Substitutions in a minibinder against the single-stranded DNA-binding protein of Allomuricauda

Target sequence: MSNFRNHVQLIGNIGDEPKVTDLESGKKVCRFPLATNEYYKNAKGQKVQDTDWHNIVAWGKTAEIIEKYTHKGSEIGIIGKLKTRTYEGHDGNQRYVTEIVADEVLLLGNKTNGNQKVQSNSDKPKENGPKADENTAKTGTKDDDANTAKDSKTNG

Starting binder sequence: GPPESKAEISRRFLARWQAVDREMDAMLEKARKQGDDSEKAKKEIYEYAVDKRNEVMADYQRRKAAQ

Folding the sequences together gives this model.
């Protein structure tokens, strides 16, 4: 593990559409919120989902990959590092920001639009979370299907 | 008063994050259309949005911690 001194690894869902911003001299940056979920049982034995939001920043090629291959709701993994810096807020006060700078991205379950798969030979009615969970791997034992756009009235 | 639910805190966070993104995009597009999109102007707009997102994140963290 060559980067043990400063290493962040997260798997989660993108909360808002990632967009690349072009800065000076062709530098590219992409910022997006990433949700990670923890599941535990409370004192009453009930399962609880706890979500944390993380401020992810990616530069250059990594930013381009994220914009091109992911969208809101995509499940991704990132490996990166924490960077803390100070800046002056609009009120004149010094502020800290800690950012997670993604050095690597892993595309995990970004299948073709999940509703498109609903016309699959998979007979189970597709059930997707209404949230950032768009892939069908959450429930199915099979991936996508070969069924064409029967019933795909929403997206041609 | 009583704390917001976890779901409300997340919805507020995302809504505010998205509002910052829309504001930044509008400022960049306006600068481009008016020919005022120098590298300095774009960097200032970008840094403004960074500051606003940091405020959104800090507020989220405070509200979550108050639960």
């Amino acid at each position: 593990m060559s980067n043990f001194r400063n290493h962040v690894q997260l798997i989660g869902n993108i909360g808002d559409e990632p967009k690349v911003t072009d800065l000076e001299s062709g530098k590219k940056v992409c910022r997006f919120p990433l949700a990670t979920n923890e599941y535990y049982k409370n004192a009453k034995g009930q399962k609880v989902q706890d979500t944390d939001w993380h401020n992810i920043v990616a530069w250059g090629k990594t930013a381009e990959i994220i914009e091109k291959y992911t969208h809101k709701g995509s499940e991704i993994g990132i490996i990166g590092k924490l960077k803390t810096r100070t800046y002056e807020g609009h009120d004149g006060n010094q502020r800290y920001v800690t950012e997670i700078v993604a050095d690597e991205v892993l595309l995990l379950g970004n299948k073709t639009n999940g509703n498109q798969k609903v016309q699959s030979n998979s007979d189970k009615p597709k059930e997707n979370g209404p949230k950032a969970d768009e892939n069908t791997a959450k429930t199915g034992t099979k991936d996508d299907d070969a069924n064409t756009a029967k019933d795909s009235k929403t997206n041609g | 008063g009583p704390p917001e639910s976890k779901a409300e805190i997340s919805r507020r966070f995302l809504a505010r994050w998205q509002a910052v993104d829309r504001e930044m995009d509008a400022m960049l597009e306006k600068a481009r259309k008016q020919g005022d999109d120098s590298e300095k102007a774009k960097k200032e707009i970008y840094e403004y949005a960074v500051d606003k997102r940091n405020e959104v994140m800090a507020d989220y963290q405070r509200r979550k911690a108050a639960q």

All structures and outcomes here are computed, and no affinity has been measured.

Mutant 1. Our model suggests that E39Y+Y46E enhances recognition of the target relative to the starting binder. On the binder's second helix, Y39 replaces a glutamate that sat near the like-charged target E24, and lies along target D22 through S25. E46 trades the tyrosine's hydrogen bond with target R31 for a salt bridge. Both substitutions plausibly improve the charge match, and the mutant becomes the reference.

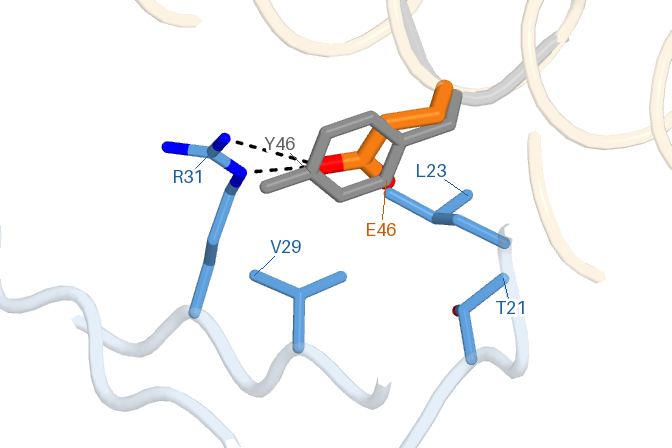
Y46E with target T21, L23, V29 and R31, the old binder laid onto the new pose; the old side chain is gray, the new one orange and the target's residues blue. Throughout, dashed lines are the polar contacts of just the one model drawn; only those that persist from model to model count as bonds in the text.

Mutant 2. The complex formed with F13I+N54Q is likely much looser than with the reference. On the first helix, I13 loses the phenylalanine's contacts with target P33 and W53. On the second, the longer Q54 still touches target V97 but gives up hydrogen bonds to target Y87 and the Y96 backbone. Either loss could matter, and neither substitution is kept.

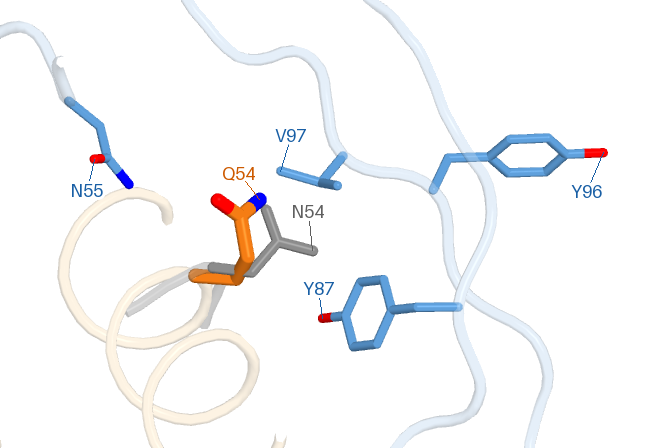
N54Q with target N55, Y87, Y96 and V97.

Mutant 3. Following Q34A+Y60V, the binder is predicted to bind much more weakly. Binder position 34 makes no lasting target contact in either form. Binder Y60 rested against target W53 and hydrogen-bonded to the target backbone, whereas valine does neither. The missing ring is the likelier cause, and the reference stays.

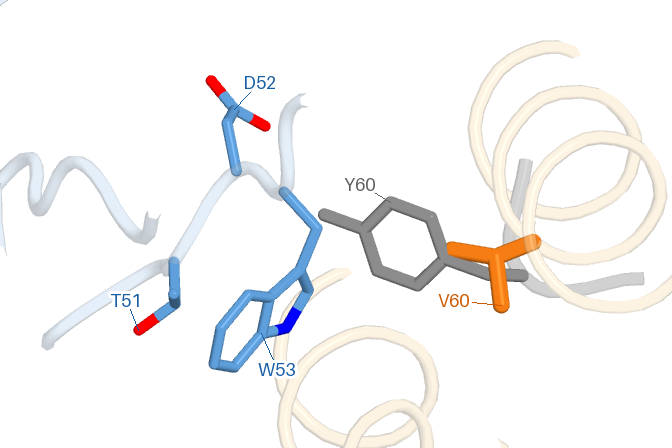
Y60V with target T51, D52 and W53.

Mutant 4. In predicted binding, Y39L+N54W is impaired. Binder L39 touches only E24 of the target stretch that tyrosine covered. Binder W54 reaches target R85 and E99 but loses the hydrogen bonds to Y87 and the Y96 backbone. The added bulk apparently does not make up for these losses, and the pair is dropped.

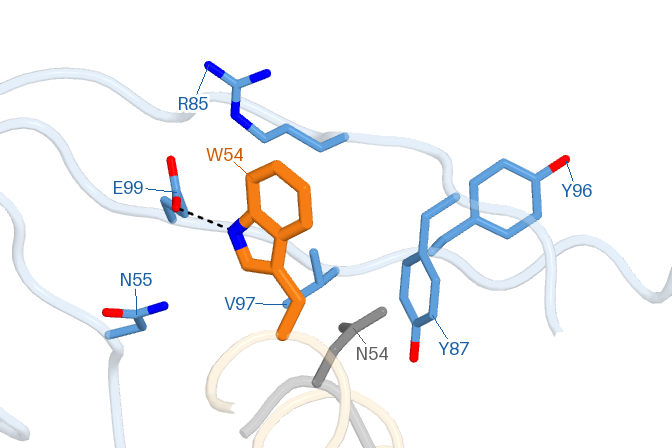
N54W with target R85, Y87, Y96, V97 and E99.

Mutant 5. Modelling suggests that W17Y+N54D hinders recognition. Binder W17 spanned target F32, P33 and N55, while the smaller tyrosine meets only P33. Binder D54 forms a salt bridge with target R85 but abandons the asparagine's partners, perhaps because a carboxylate cannot donate a hydrogen bond as an amide does. The reference stands.

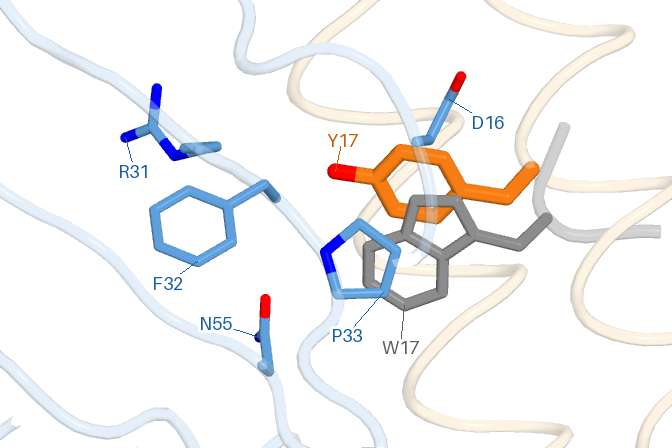
W17Y with target F32, P33 and N55.

Mutant 6. With S10D+G35K, the complex is likely about as tight as the reference. Binder position 10 exchanges a hydrogen bond to target W53 for contact with target T51, and K35, in the binder's loop, stays clear of the target. The serine's bond seems dispensable, but neither substitution is adopted.

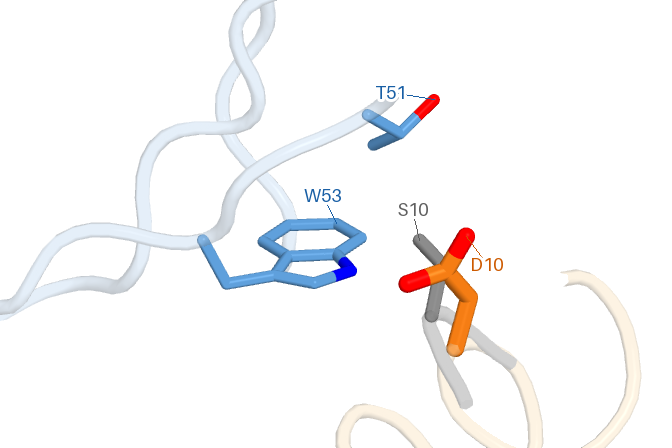
S10D with target T51 and W53.

Mutant 7. After S10G+E46K, much weaker binding is expected. Binder G10 only grazes target W53, K46 loses both target L23 and the salt bridge to R31, and the binder shifts its pose. Repulsion between lysine and arginine is a plausible cause, though glycine may also destabilize the first helix. Both are discarded.

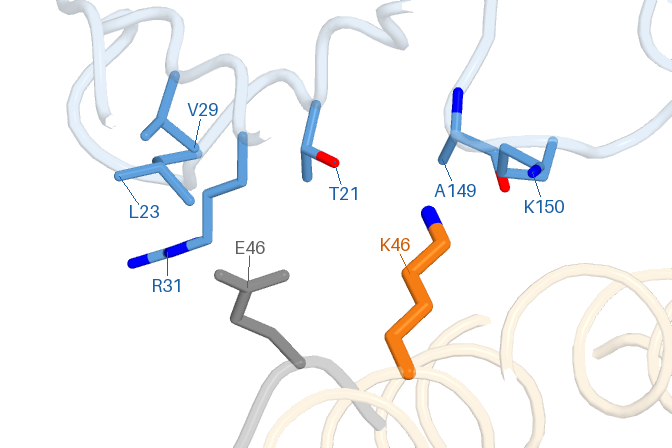
E46K with target T21, L23, V29 and R31.

Mutant 8. The Q18M+Y60F variant shows improved computed binding. Binder M18 touches target D16, as the glutamine did. Binder F60 lacks the tyrosine's hydrogen bonds to the target backbone, but keeps its ring against target W53 and adds contact with D52. Beside the valine result, this suggests that the ring matters more than the hydroxyl. This mutant is the new reference.

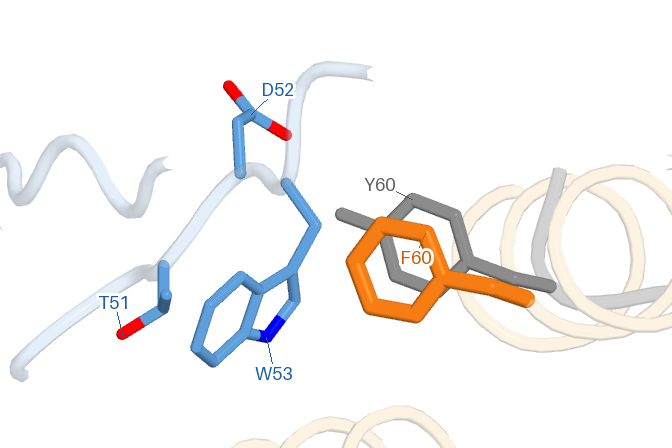
Y60F with target T51, D52 and W53.

Mutant 9. Our model suggests that L14E+D21E has little effect on recognition. Binder E14 still touches target W53 but leaves G15. Binder E21 reaches target K19 for a salt bridge while remaining near the like-charged D16. Gains and losses may cancel, and the reference is retained.

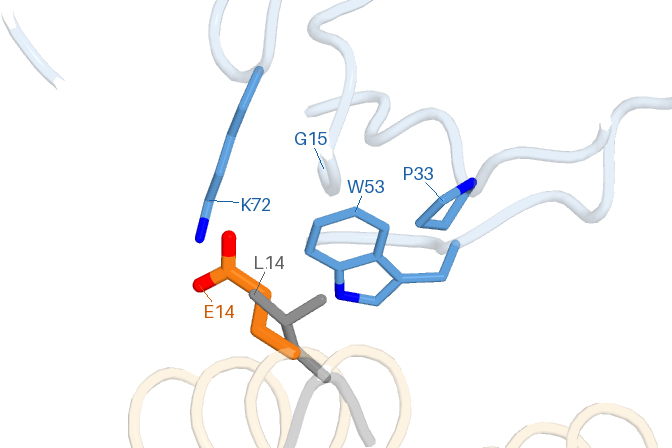
L14E with target G15, P33, W53 and K72.

Mutant 10. The complex bearing K42N+E46D is likely tighter than the reference. Binder K42 only brushed target D22 and L23, whereas N42 hydrogen-bonds to the D22 backbone. The shorter binder D46 preserves the salt bridge to target R31 and the contact with L23. The new hydrogen bond may explain the gain, although it is not tested alone. The pair is carried forward as the reference.

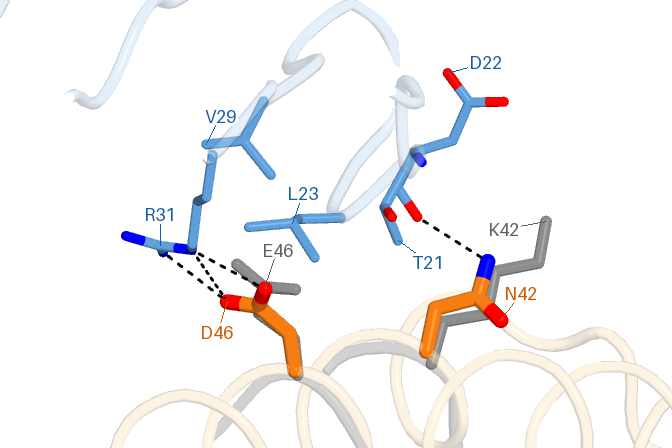
K42N+E46D with target T21, D22, L23, V29 and R31.

Mutant 11. Following D25P+K64Y, the binder is predicted to bind more weakly. Binder P25 loses a salt bridge to target K19, and proline fits poorly within a helix. Binder Y64 only skims the acidic patch where lysine paired with target D50 and D52 and bonded to the T51 backbone. Both losses probably count, and the reference stays.

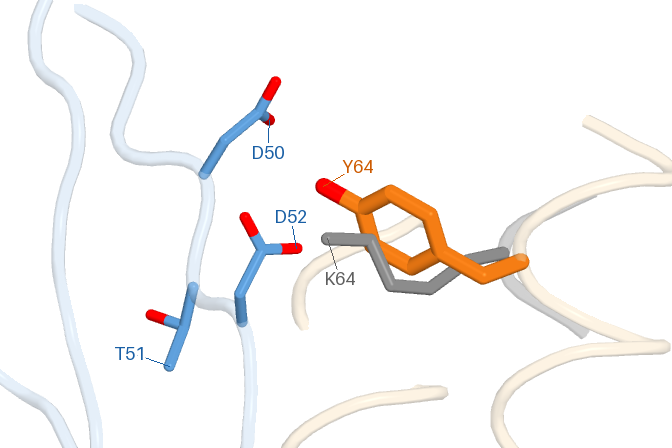
K64Y with target D50, T51 and D52.

Mutant 12. Predicted binding is severely impaired for F13A+R22G, and the model cannot place this binder with confidence. The substitutions remove the ring that met target P33 and W53 and the arginine that paired with target D16. Glycine may also weaken the helix, but no reliable structure is available to separate these effects. Neither is kept.

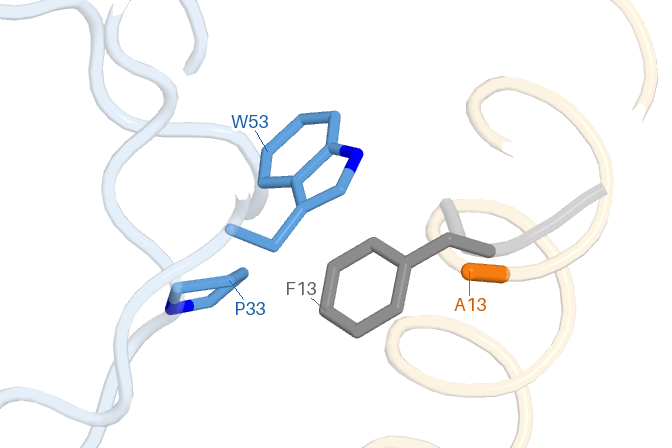
F13A with target P33 and W53.

Mutant 13. The model suggests that F13W+R22D hinders recognition. Binder W13 still meets target P33 and W53, while binder D22 loses the salt bridge to target D16. An extra acid in that area or an oversized ring could be responsible, but the contacts do not settle it. The reference stands.

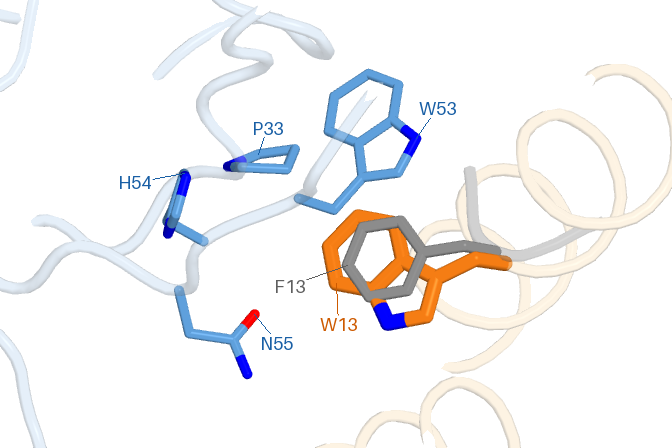
F13W with target P33, W53, H54 and N55.

Mutant 14. With D46L+K64L, the complex is likely far looser than the reference. Binder L46 touches target T21 and L23 but cannot pair with R31, and binder L64 retains only a glancing contact with target D52. Nonpolar contact appears a poor replacement for the salt bridges lost at these two sites, and the mutant is set aside.

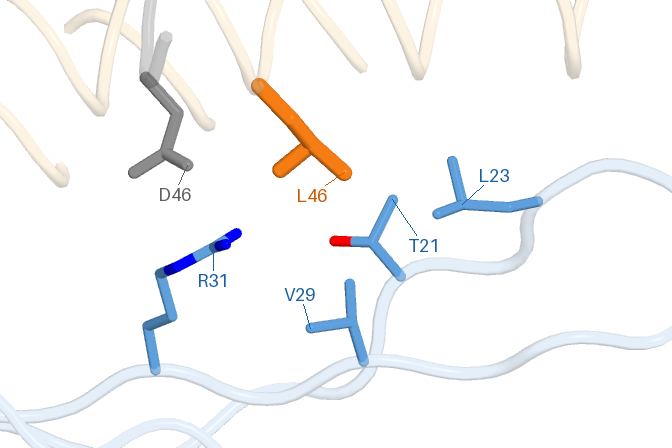
D46L with target T21, L23, V29 and R31.

Mutant 15. After L14V+R22Q, the binder is expected to bind about as strongly as before. Binder V14 keeps target W53 and loses G15, while Q22 has no lasting target partner. The arginine's salt bridge to target D16 therefore seems expendable, which points toward the lost ring or the glycine itself in mutant 12. The reference is unchanged.

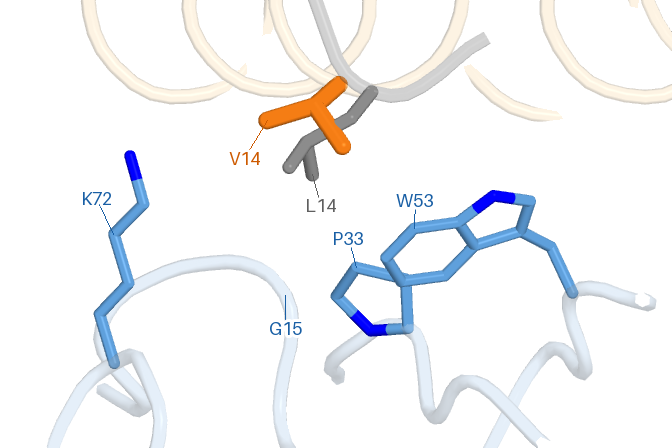
L14V with target G15, P33, W53 and K72.

Mutant 16. In computed binding, D21Y+Y39I is strongly impaired. Binder Y21 removes a like-charge pairing with target D16 and hydrogen-bonds to the target R31 backbone. Binder I39 keeps target D22 through E24 but loses S25. A branched side chain may cover this stretch less well than a flat ring, though the contacts hardly explain so large a drop. Both are discarded.

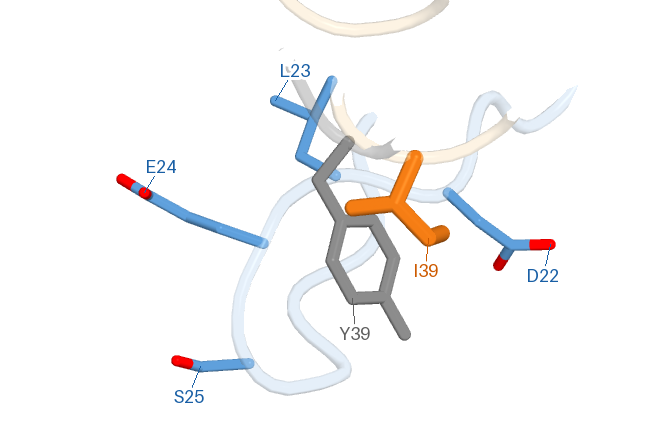
Y39I with target D22, L23, E24 and S25.

Mutant 17. Our model suggests that R22H+Y39F leaves recognition essentially unaffected. Binder H22 gives up the salt bridge to target D16, and F39 covers target D22 through S25 just as tyrosine does. Together with the leucine and isoleucine results, this suggests that position 39 needs the ring and can spare the hydroxyl. The reference stays.

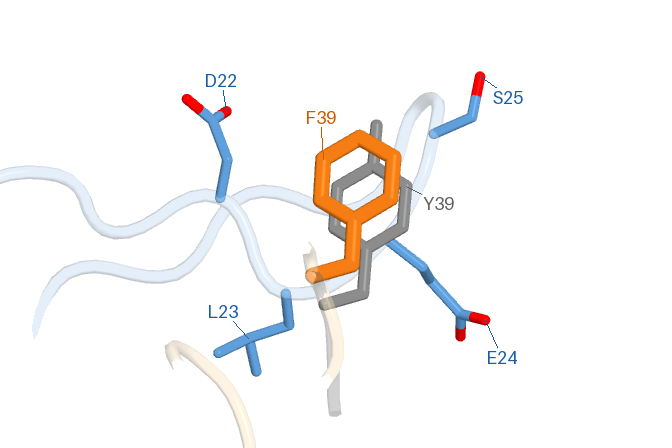
Y39F with target D22, L23, E24 and S25.

Mutant 18. The complex formed with F13H+L28T is likely little different from the reference. Binder H13 holds on to target W53 but not P33, and T28 loses only a marginal contact with target T21. A modest ring against W53 may be enough at position 13. Neither substitution is adopted.

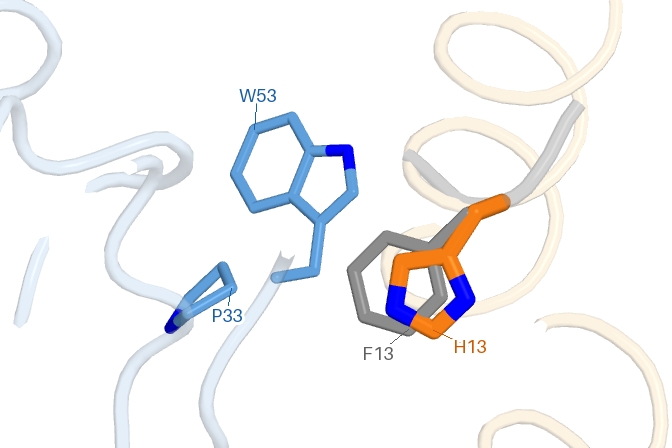
F13H with target P33 and W53.

Mutant 19. Following D21Y+F60Y, weaker binding is predicted. Binder Y21 now lies against target K19 instead of D16, and Y60 restores the hydrogen bonds to the backbone of target T51 and W53. Those bonds again bring no evident benefit, although Y21, also present in mutant 16, could account for the decline. The reference stands.

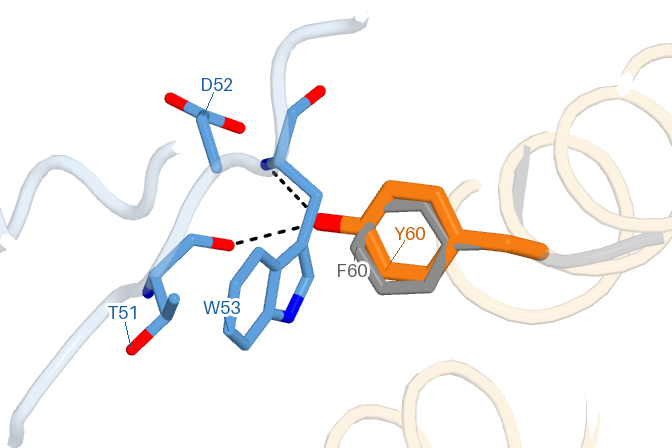
F60Y with target T51, D52 and W53, the old binder laid onto the new pose.

The best design overall is mutant 10, which carries Q18M+E39Y+K42N+Y46D+Y60F relative to the start. It is predicted to bind far better than the starting binder, with a confidently modelled interface.

Final binder sequence: GPPESKAEISRRFLARWMAVDREMDAMLEKARKQGDDSYKANKEIDEYAVDKRNEVMADFQRRKAAQ

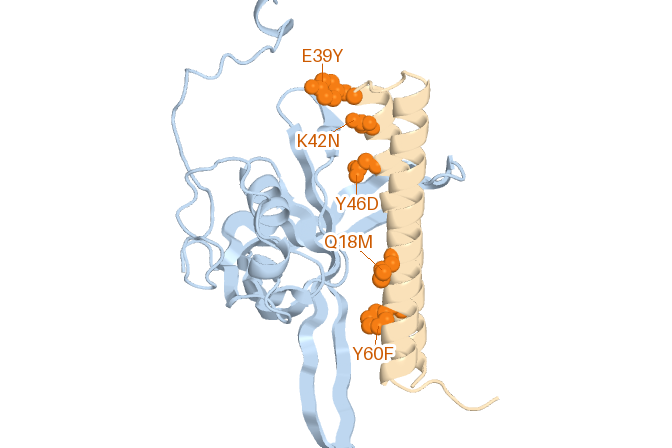
The whole final complex, with the target pale blue, the binder pale orange and the side chains that differ from the start as orange spheres.

For this target, the predictions favor aromatic rings at four binder positions: phenylalanine or histidine at 13 and phenylalanine at 60, both against target W53; tryptophan at 17, over target F32 and P33; and tyrosine or phenylalanine at 39, along target D22 through S25. They also favor matched charges, with an acid at binder 46 facing target R31, lysine at 64 between target D50 and D52, and perhaps aspartate at 25 for target K19. Asparagine is preferred at binder 54, bonding to target Y87 and the Y96 backbone, and seems useful at 42, by the target D22 backbone. Binder positions 10, 14 and 22 accept some variation.

The predictions disfavor aliphatic replacements for the rings, lysine or leucine at 46, uncharged residues at 64, tyrosine at 21, and glycine or proline within the first helix. Because every substitution is tested in a pair, these preferences are inferences, firmest where several mutants agree.